The target is the phosphocarrier protein HPr from Clostridia.

Target sequence: MKTEKITLKNETGLHARPASEIVKIASKYQSTINLIVDGKTINAKSILNIMAAGIKSSTEIEIQCDGADEESAMKELLKAFENNFGE

Starting antibody Fv, numbered sequentially along each chain: VH: EVQLVESGGGLVQPGGSLRLSCVASGFTLSNYDMNWVRQAPGKGLEWLSYIFDIFDITYYADSVKGRFTISRDNAKNSMYLQMNSLRAEDTAVYYCVRGLGDSSIPRFSGGLDSWGQGTLVTVSS VL: DIVMTQSPLSLPVTPGEPASISCRSSQSFINVFVKLFDWYLQKPGQSPQLLIYLASKRASGVPDRFSGSGSGTDFTLKISRVEAEDVGVYYCMQSYDPYTFGQGTRLEIK

Co-folded model of the target and the binder:
């Protein structure tokens, strides 16, 4: 299992566009991918999970990738967070 | 009044193809997650696929991935299910179903709130 | 996939008495932001209809004799007083990883 922590920099949080980008990236990989926020688990492959969580700006997010392709999944997800999902 | 009307069901041989249509009225289809759910005779419900237009996302159940393709035509307020390589176990009533709408912030809820009447697909020699 | 297992599969009930249907998931939904869990009723000869969403919220037009609860792996639908119109097959569904339905519980008047 690969685990990394990041702080969400988006001014508006994980709204529809960032949520859809996370799902599109996560769905390319076989690994189980979760976002952990305040001890709560979000399935990164589920648009409903991410949107329902309502994650706001400046929130610390722990990304967990677990599977054969976990390293590649983590790398692409971290890059997306760093690029603010093209925003 | 929200309505979903499926069509295109019928009898088809194993290995064949069929295209189902769903016409929506009373709402704009592209503003909602739209689903196909099937029910084999005397059996329970099986979710198959959805398309969530505002997120440009599609999903498929493992049982149909690679064989079925969900699509839409927003100009006709319609959704489609292209079914290829059909098998006897695909025999079912197929429902068009509306789910989560894009204007439901923070409303990521509501479930599968509108169902069509279904269209029967029979796969038999 | 997440498997949803319903119990009982057949539920004969005397009108006016309570009924309870259980649904167990193969994955635990502890420590989640929302409980993405629904109940559906399919009356004889009809399409399914939404009863409960978010584990405990009643859909529009659903009588208050229906209630939902649960967490972790265990979710319950309760009907405080069964009426003849409640006859049908009840399905639970999870929407955490896309969707899976339980196998159904047939409620009948005995």
């Amino acid at each position: 299992m690969k685990t990394e922590k990041i702080t969400l920099k988006n001014e508006t949080g994980l709204h529809a566009r960032p949520a859809s980008e996370i799902v599109k990236i996560a769905s390319k990989y076989q690994s189980t991918i979760n976002l952990i926020v305040d001890g709560k688990t979000i399935n990164a492959k589920s648009i409903l999970n991410i949107m329902a969580a309502g994650i706001k700006s400046s929130t610390e997010i722990e990304i967990q990738c677990d599977g054969a392709d976990e390293e590649s999944a983590m790398k692409e997800l971290l890059k997306a967070f760093e690029n603010n999902f093209g925003e | 009044e929200v309505q979903l009307v499926e069509s295109g069901g019928g009898l088809v041989q194993p290995g064949g193809s069929l295209r189902l249509s769903c016409v929506a009225s009373g709402f704009t289809l592209s503003n909602y997650d739209m689903n196909w759910v099937r029910q084999a005779p005397g059996k329970g419900l099986e979710w198959l696929s959805y398309i969530f237009d505002i997120f440009d996302i599609t999903y498929y159940a493992d049982s149909v991935k690679g064989r079925f393709t969900i699509s839409r035509d927003n100009a006709k307020n319609s959704m489609y299910l292209q079914m290829n390589s059909l098998r006897a176990e695909d025999t079912a009533v197929y429902y068009c179903v509306r789910g989560l709408g894009d204007s439901s912030i923070p409303r990521f809820s509501g479930g599968l709130d509108s169902w069509g009447q279904g269209t029967l697909v029979t796969v038999s020699s | 996939d997440i498997v949803m297992t319903q119990s009982p599969l057949s539920l004969p009930v005397t009108p006016g008495e309570p009924a309870s249907i259980s649904c167990r998931s193969s994955q635990s939904f502890i420590n989640v932001f929302v409980k993405l869990f629904d109940w559906y009723l399919q009356k004889p000869g009809q399409s399914p209809q939404l009863l409960i969403y978010l584990a405990s919220k009643r859909a529009s037009g659903v009588p208050d004799r229906f209630s939902g609860s649960g967490s972790g792996t265990d979710f319950t639908l309760k009907i405080s007083r069964v009426e003849a119109e409640d006859v049908g097959v009840y399905y639970c569904m999870q929407s955490y990883d896309p969707y899976t339905f339980g196998q159904g519980t047939r409620l009948e008047i005995k």

All structures and binding effects here are computed, and only experiments could confirm them.

The first variant is VH F55W + VH D56L + VL F33W. VH F55 rests on target A16, S20 and I47, VH D56 has no lasting contact, and VL F33 lies against target V37, K40, I42, A53 and I55. The combination is expected to hurt badly. No reliable binding mode emerges, perhaps because two tryptophans are too bulky here.

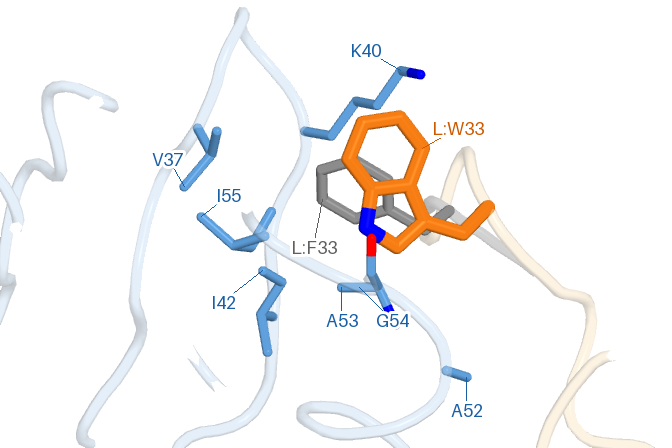
VL F33W near target V37, K40, I42, A53 and I55, with the old side chain gray, the new one orange and the target blue. Throughout, dashed lines are the polar contacts of just the one model drawn; the description keeps to bonds found in a majority of the models.

VH L100F + VL F33S alters a leucine touching target L48 and the same VL phenylalanine. It is far inferior to the starting design by the score. The complex is again uncertain, and either mutation could be responsible.

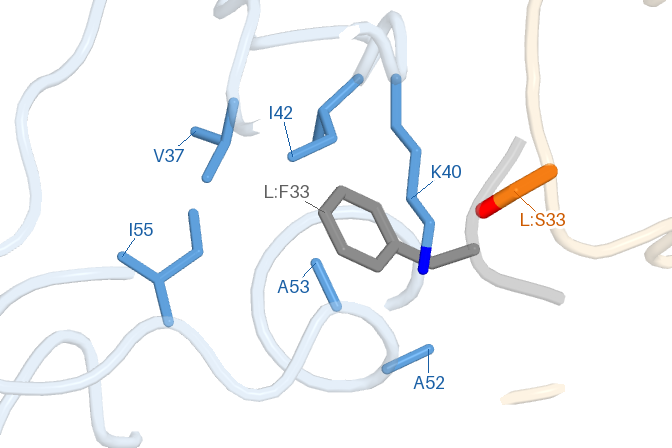
VL F33S near target V37, K40, I42, A53 and I55.

VH F55W + VL N31Y + VL F33K revisits both phenylalanines and replaces VL N31, whose main chain hydrogen-bonds to that of target T41. This is expected to hurt severely. The antibody cannot be placed reliably, and a lysine may be ill suited to the largely nonpolar patch around target I42.

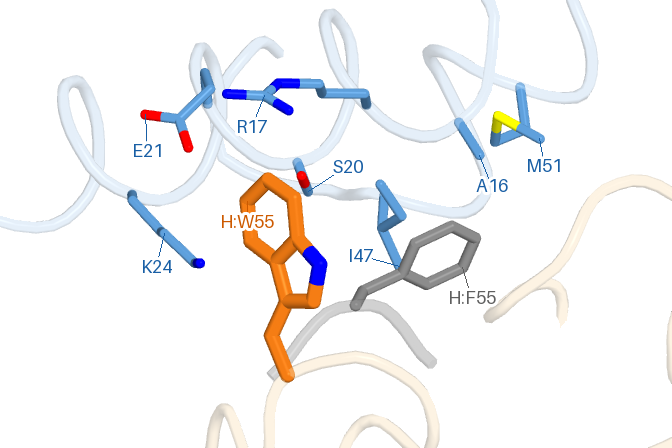
VH F55W, overlaid on the earlier pose, near target A16, R17, S20 and I47.

Next comes VH F55L + VH F108R + VL F33E, where VH F108 touches target A52. By the score it is much inferior. There is no dependable model, though putting two charges against nonpolar surface is plausibly costly.

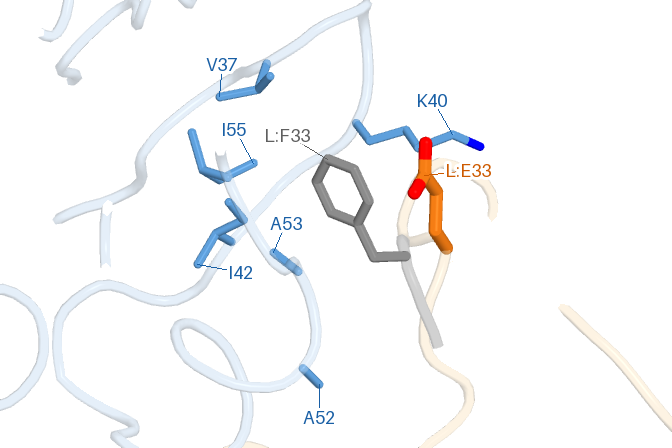
VL F33E, overlaid on the earlier pose, near target V37, K40, I42 and I55.

VH F108L + VL V34R + VL L36I changes two residues touching target A52 and, in VL L36, one touching N49. The set is expected to hurt, though less drastically. Its docking is unresolved; arginine may fit poorly where a small valine meets the helix.

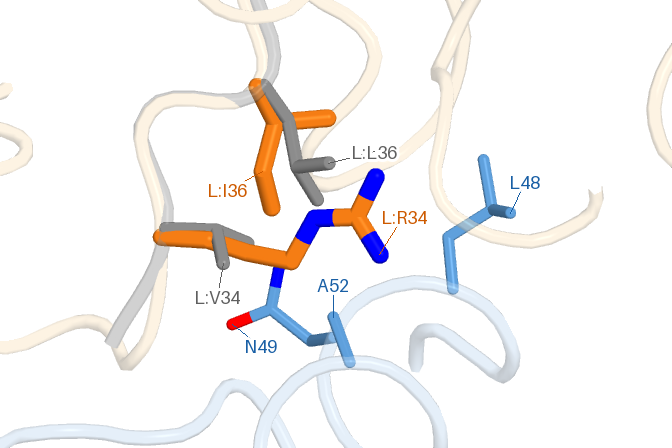
VL L36I + VL V34R, overlaid on the earlier pose, near target L48, N49 and A52.

In VH I57S + VH F108Y + VL S95I, the outgoing VH I57 covers target S20, V23 and I47, VH F108 meets A52, and VL S95 grazes L48. The variant proves far inferior by the score. No convincing complex forms, possibly because serine cannot replace an isoleucine spanning two target helices.

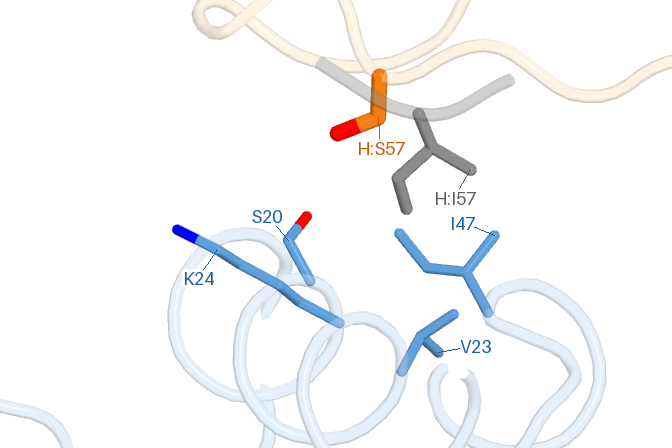
VH I57S near target S20, V23, K24 and I47.

VH I54L + VL Y96Q + VL Y99F follows. VH I54 makes no persistent contact, VL Y96 has a backbone hydrogen bond to target S46 and leans on N49, and VL Y99 touches L48. Together the mutations are expected to help, and this becomes the current lead. VL Q96 hydrogen-bonds to target N49 through both backbone and side chain, VL F99 retains L48, and VH L54 stays clear, while VH F108 loses A52. Pairing glutamine with asparagine is a plausible gain, but it is not tested alone.

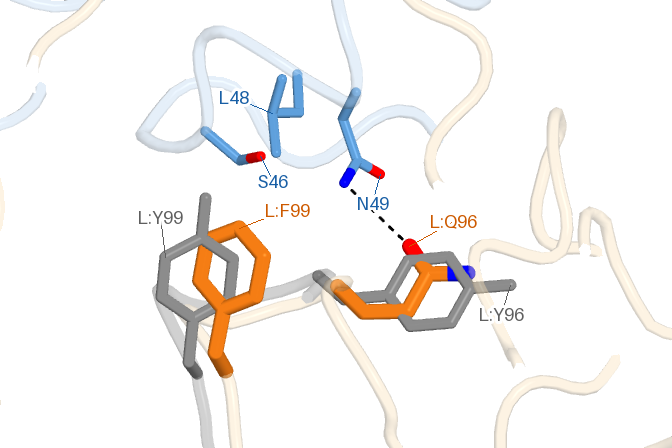
VL Y96Q + VL Y99F near target S46, L48 and N49.

On that background comes VL F33Y + VL V34I + VL L36I. VL F33 occupies its patch and now also bonds to the target T41 backbone, VL V34 meets A52, and VL L36 meets L48 and N49. These conservative mutations are expected to hurt greatly. The predicted pose becomes unreliable, suggesting that CDR-L1 has little room for added bulk or altered branching.

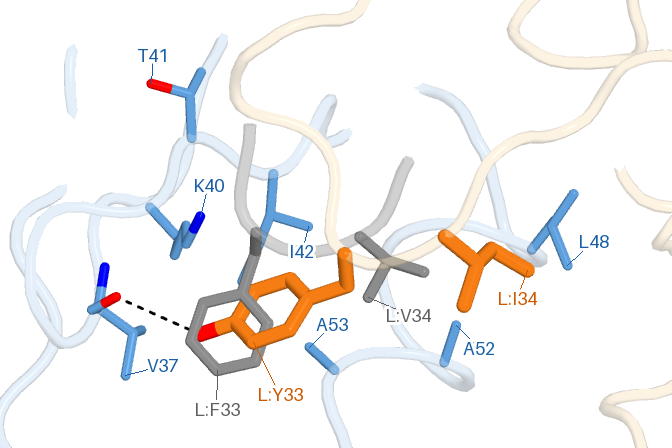
VL F33Y + VL V34I near target T41, I42, L48 and A52.

VH G101Y + VL F33A + VL P98L removes that VL ring and changes two residues with no regular target contact. It is superior by the score and takes over as the current lead. VL A33 keeps the T41 backbone bond and the I42 contact, and VH I57 gains target K24, while VH Y101 and VL L98 make no lasting contact. The ring is evidently dispensable here, although the benefit could come from reshaping either CDR3 loop.

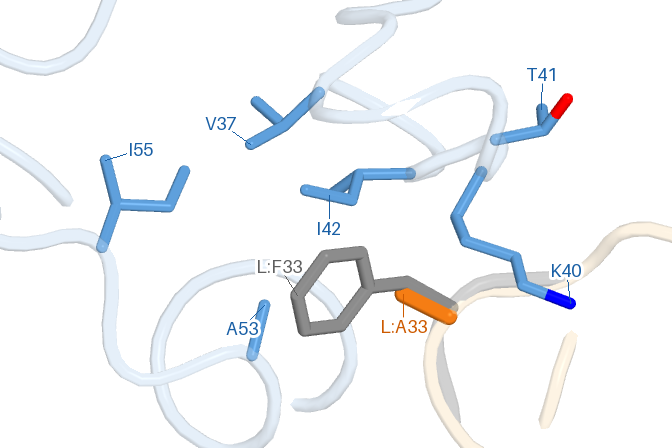
VL F33A near target V37, K40, T41, I42, A53 and I55.

VL S95A + VL D97N involves a serine that brushes target L48 and N49 and an aspartate that brushes N43. The pair is expected to hurt substantially. Both light contacts persist, so the contacts do not explain the loss.

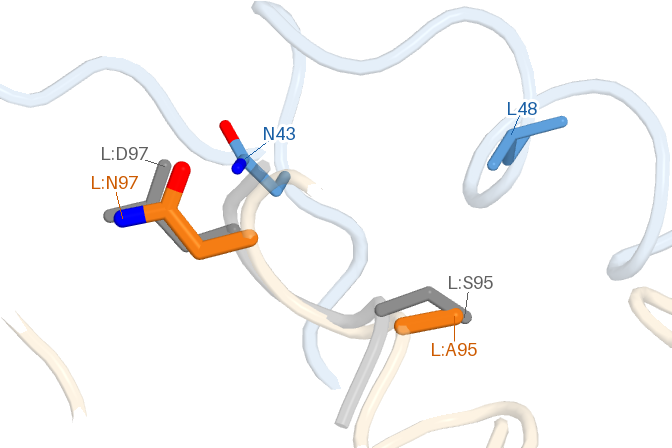
VL S95A + VL D97N near target N43 and L48.

In VH F52W + VH G110D + VL V34E, VH F52 starts against target A16, I47 and M51, VH G110 skims L48, and VL V34 touches A52. The score puts this variant far below the current lead. No trustworthy pose remains; a larger ring and two carboxylates probably suit this hydrophobic surface poorly.

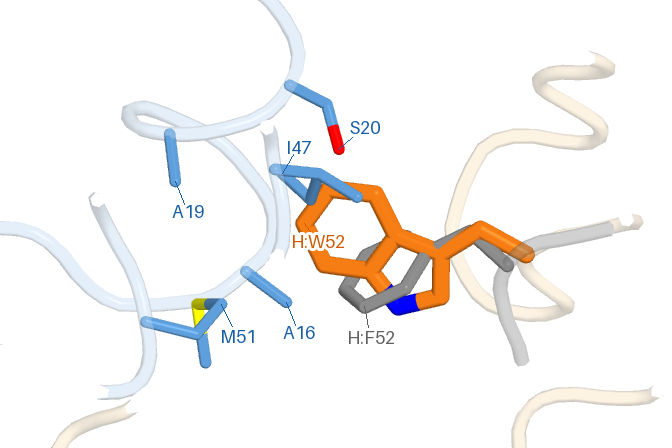
VH F52W, overlaid on the earlier pose, near target A16, I47 and M51.

VH D33S + VH D53F replaces two aspartates, the first just reaching target L48 and the second lacking a stable contact. This is expected to help, and both enter the current lead. VH S33 no longer reaches the target, and VH F53 only grazes A16. With so little new contact, the gain may come from removing charge beside nonpolar surface.

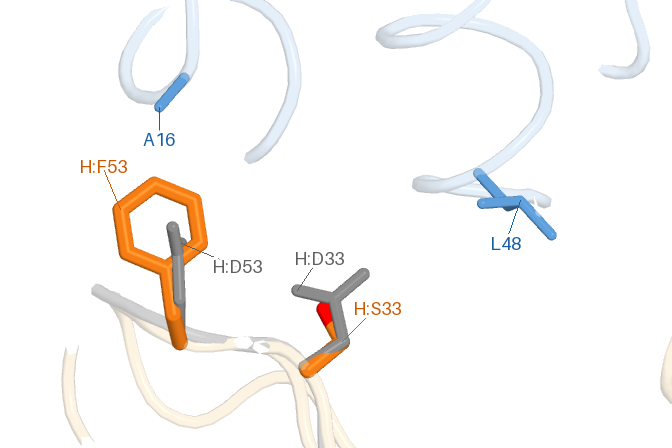
VH D53F + VH D33S near target A16 and L48.

VH F52Y + VH F55Y + VH Y59D concentrates on CDR-H2. VH F52 touches target A16, I47 and M51, VH F55 touches A16, R17 and S20, and VH Y59 rests on I47 while hydrogen-bonding to the K45 and I47 backbone. The result is markedly inferior by the score. VH Y55 keeps its partners, but VH Y52 trades A16 and M51 for L48, and VH D59 disengages. VH I57 loses V23 and K24, although VH R107 picks up M51. Aspartate is probably too short to make the tyrosine's hydrogen bonds.

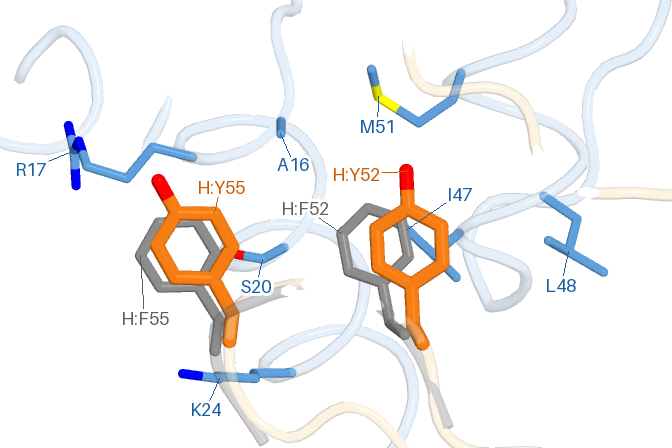
VH F55Y + VH F52Y near target A16, R17, S20, I47, L48 and M51.

With VH S104D + VH F108Y + VL I30L, only VH F108 starts in steady contact, now with target M51. The variant is expected to make little difference and is not kept. VH Y108 shifts to A52, VH F55 loses A16, and the other two mutated residues remain off the target.

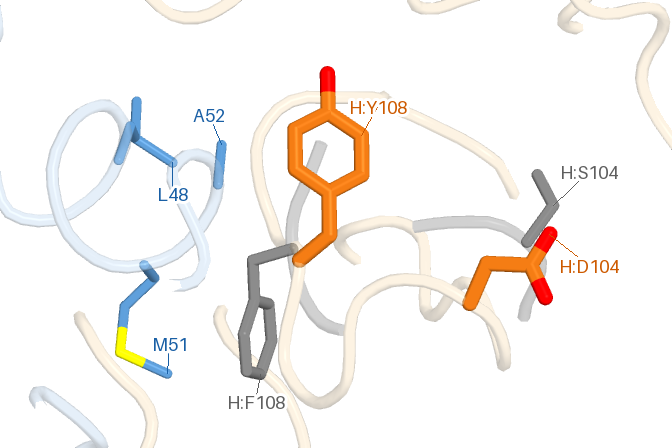
VH F108Y + VH S104D near target L48, M51 and A52.

VH F108Y + VL I30L repeats two of those mutations on the current lead. It is about level by the score, so the lead stands. VH Y108 touches target L48 and M51, and VL L30 brushes K40. VH position 108 seems to accept either ring, and VH S104D apparently mattered little.

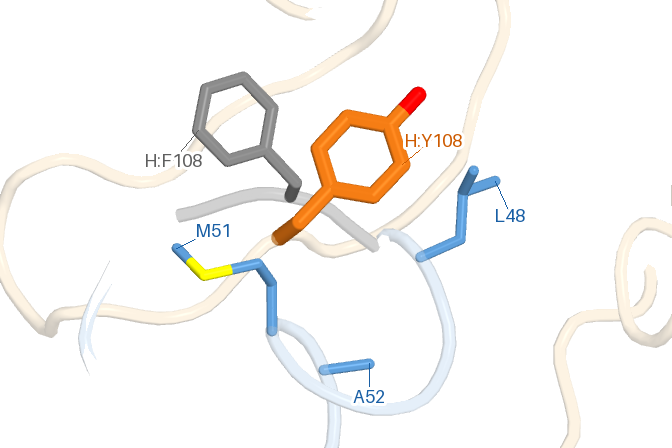
VH F108Y near target L48, M51 and A52.

VL V32L + VL L36F enlarges a valine that skims target K40 and T41 and the leucine on L48 and N49. It is expected to hurt considerably. VL L32 remains peripheral, while VL F36 exchanges L48 for A52. VH F52 loses M51 and VL A33 loses I42, suggesting that the extra bulk unseats neighboring contacts.

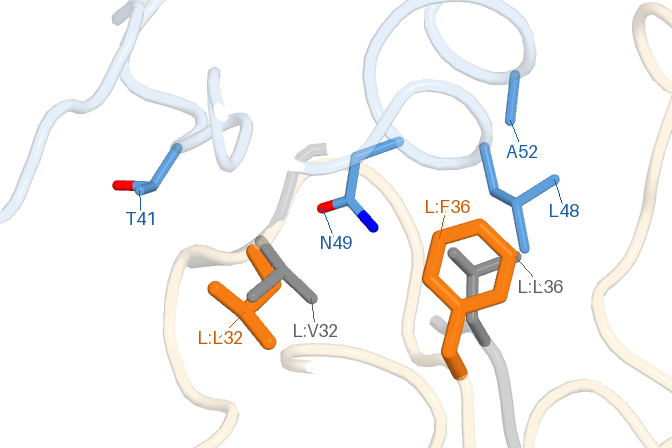
VL L36F + VL V32L near target T41, L48, N49 and A52.

VL N31Q + VL Q96T + VL D97L changes the asparagine bonded to target T41, the glutamine whose backbone now bonds to N43 and N49, and the aspartate grazing N43. By the score, it is far inferior. VL Q31 keeps its bond, VL T96 bonds to S46 instead, and VL L97 lies on K45 and S46. VH L100, Y101 and F108 gain target L48, M51 and A52 respectively, but VL L36 loses N49. The added packing may not compensate for the weakened hold on N43 and N49.

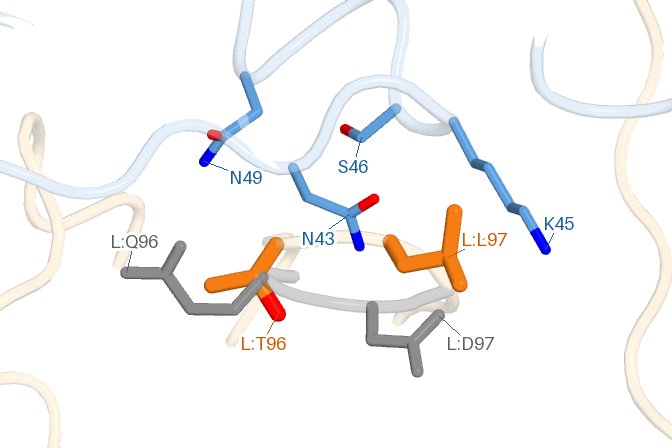
VL Q96T + VL D97L near target N43, K45, S46 and N49.

The best design overall carries VH D33S + D53F + I54L + G101Y and VL F33A + Y96Q + P98L + Y99F. It is far superior to the start by the score, with a confidently modeled interface.

Final sequence: VH: EVQLVESGGGLVQPGGSLRLSCVASGFTLSNYSMNWVRQAPGKGLEWLSYIFFLFDITYYADSVKGRFTISRDNAKNSMYLQMNSLRAEDTAVYYCVRGLYDSSIPRFSGGLDSWGQGTLVTVSS VL: DIVMTQSPLSLPVTPGEPASISCRSSQSFINVAVKLFDWYLQKPGQSPQLLIYLASKRASGVPDRFSGSGSGTDFTLKISRVEAEDVGVYYCMQSQDLFTFGQGTRLEIK

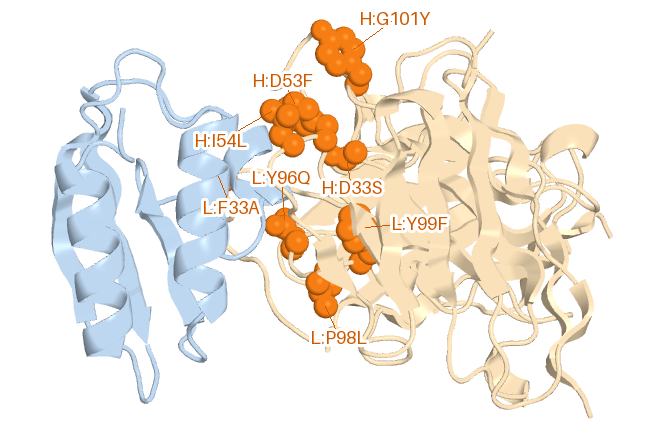
The final complex, with the target pale blue, the binder pale orange and the mutated side chains as orange spheres.

The predictions favor hydrophobic cover for the target's helices. VH Y50, F52, I57 and Y59 surround target I47, VH F55 lies over A16, R17 and S20, and VH I57 extends to V23 and K24. VL L36 and F99 meet target L48, VH F52 and an aromatic at VH 108 meet M51, and the compact VL V34 and VH P106 meet A52.

The favored polar anchors are the VL N31 and A33 backbone on target T41, VL Q96 on N43 and N49, and the VH Y59 hydroxyl on the K45 and I47 backbone. Alanine suffices at VL 33, and uncharged residues are favored at VH 33 and 53. Most mutations were tested in groups, so individual blame is uncertain, but the predictions argue against charges facing the nonpolar patches, tryptophan at VH 52 or 55, extra bulk in CDR-L1, shortening VH I57 or Y59, and disturbing VL S95, Q96 and D97.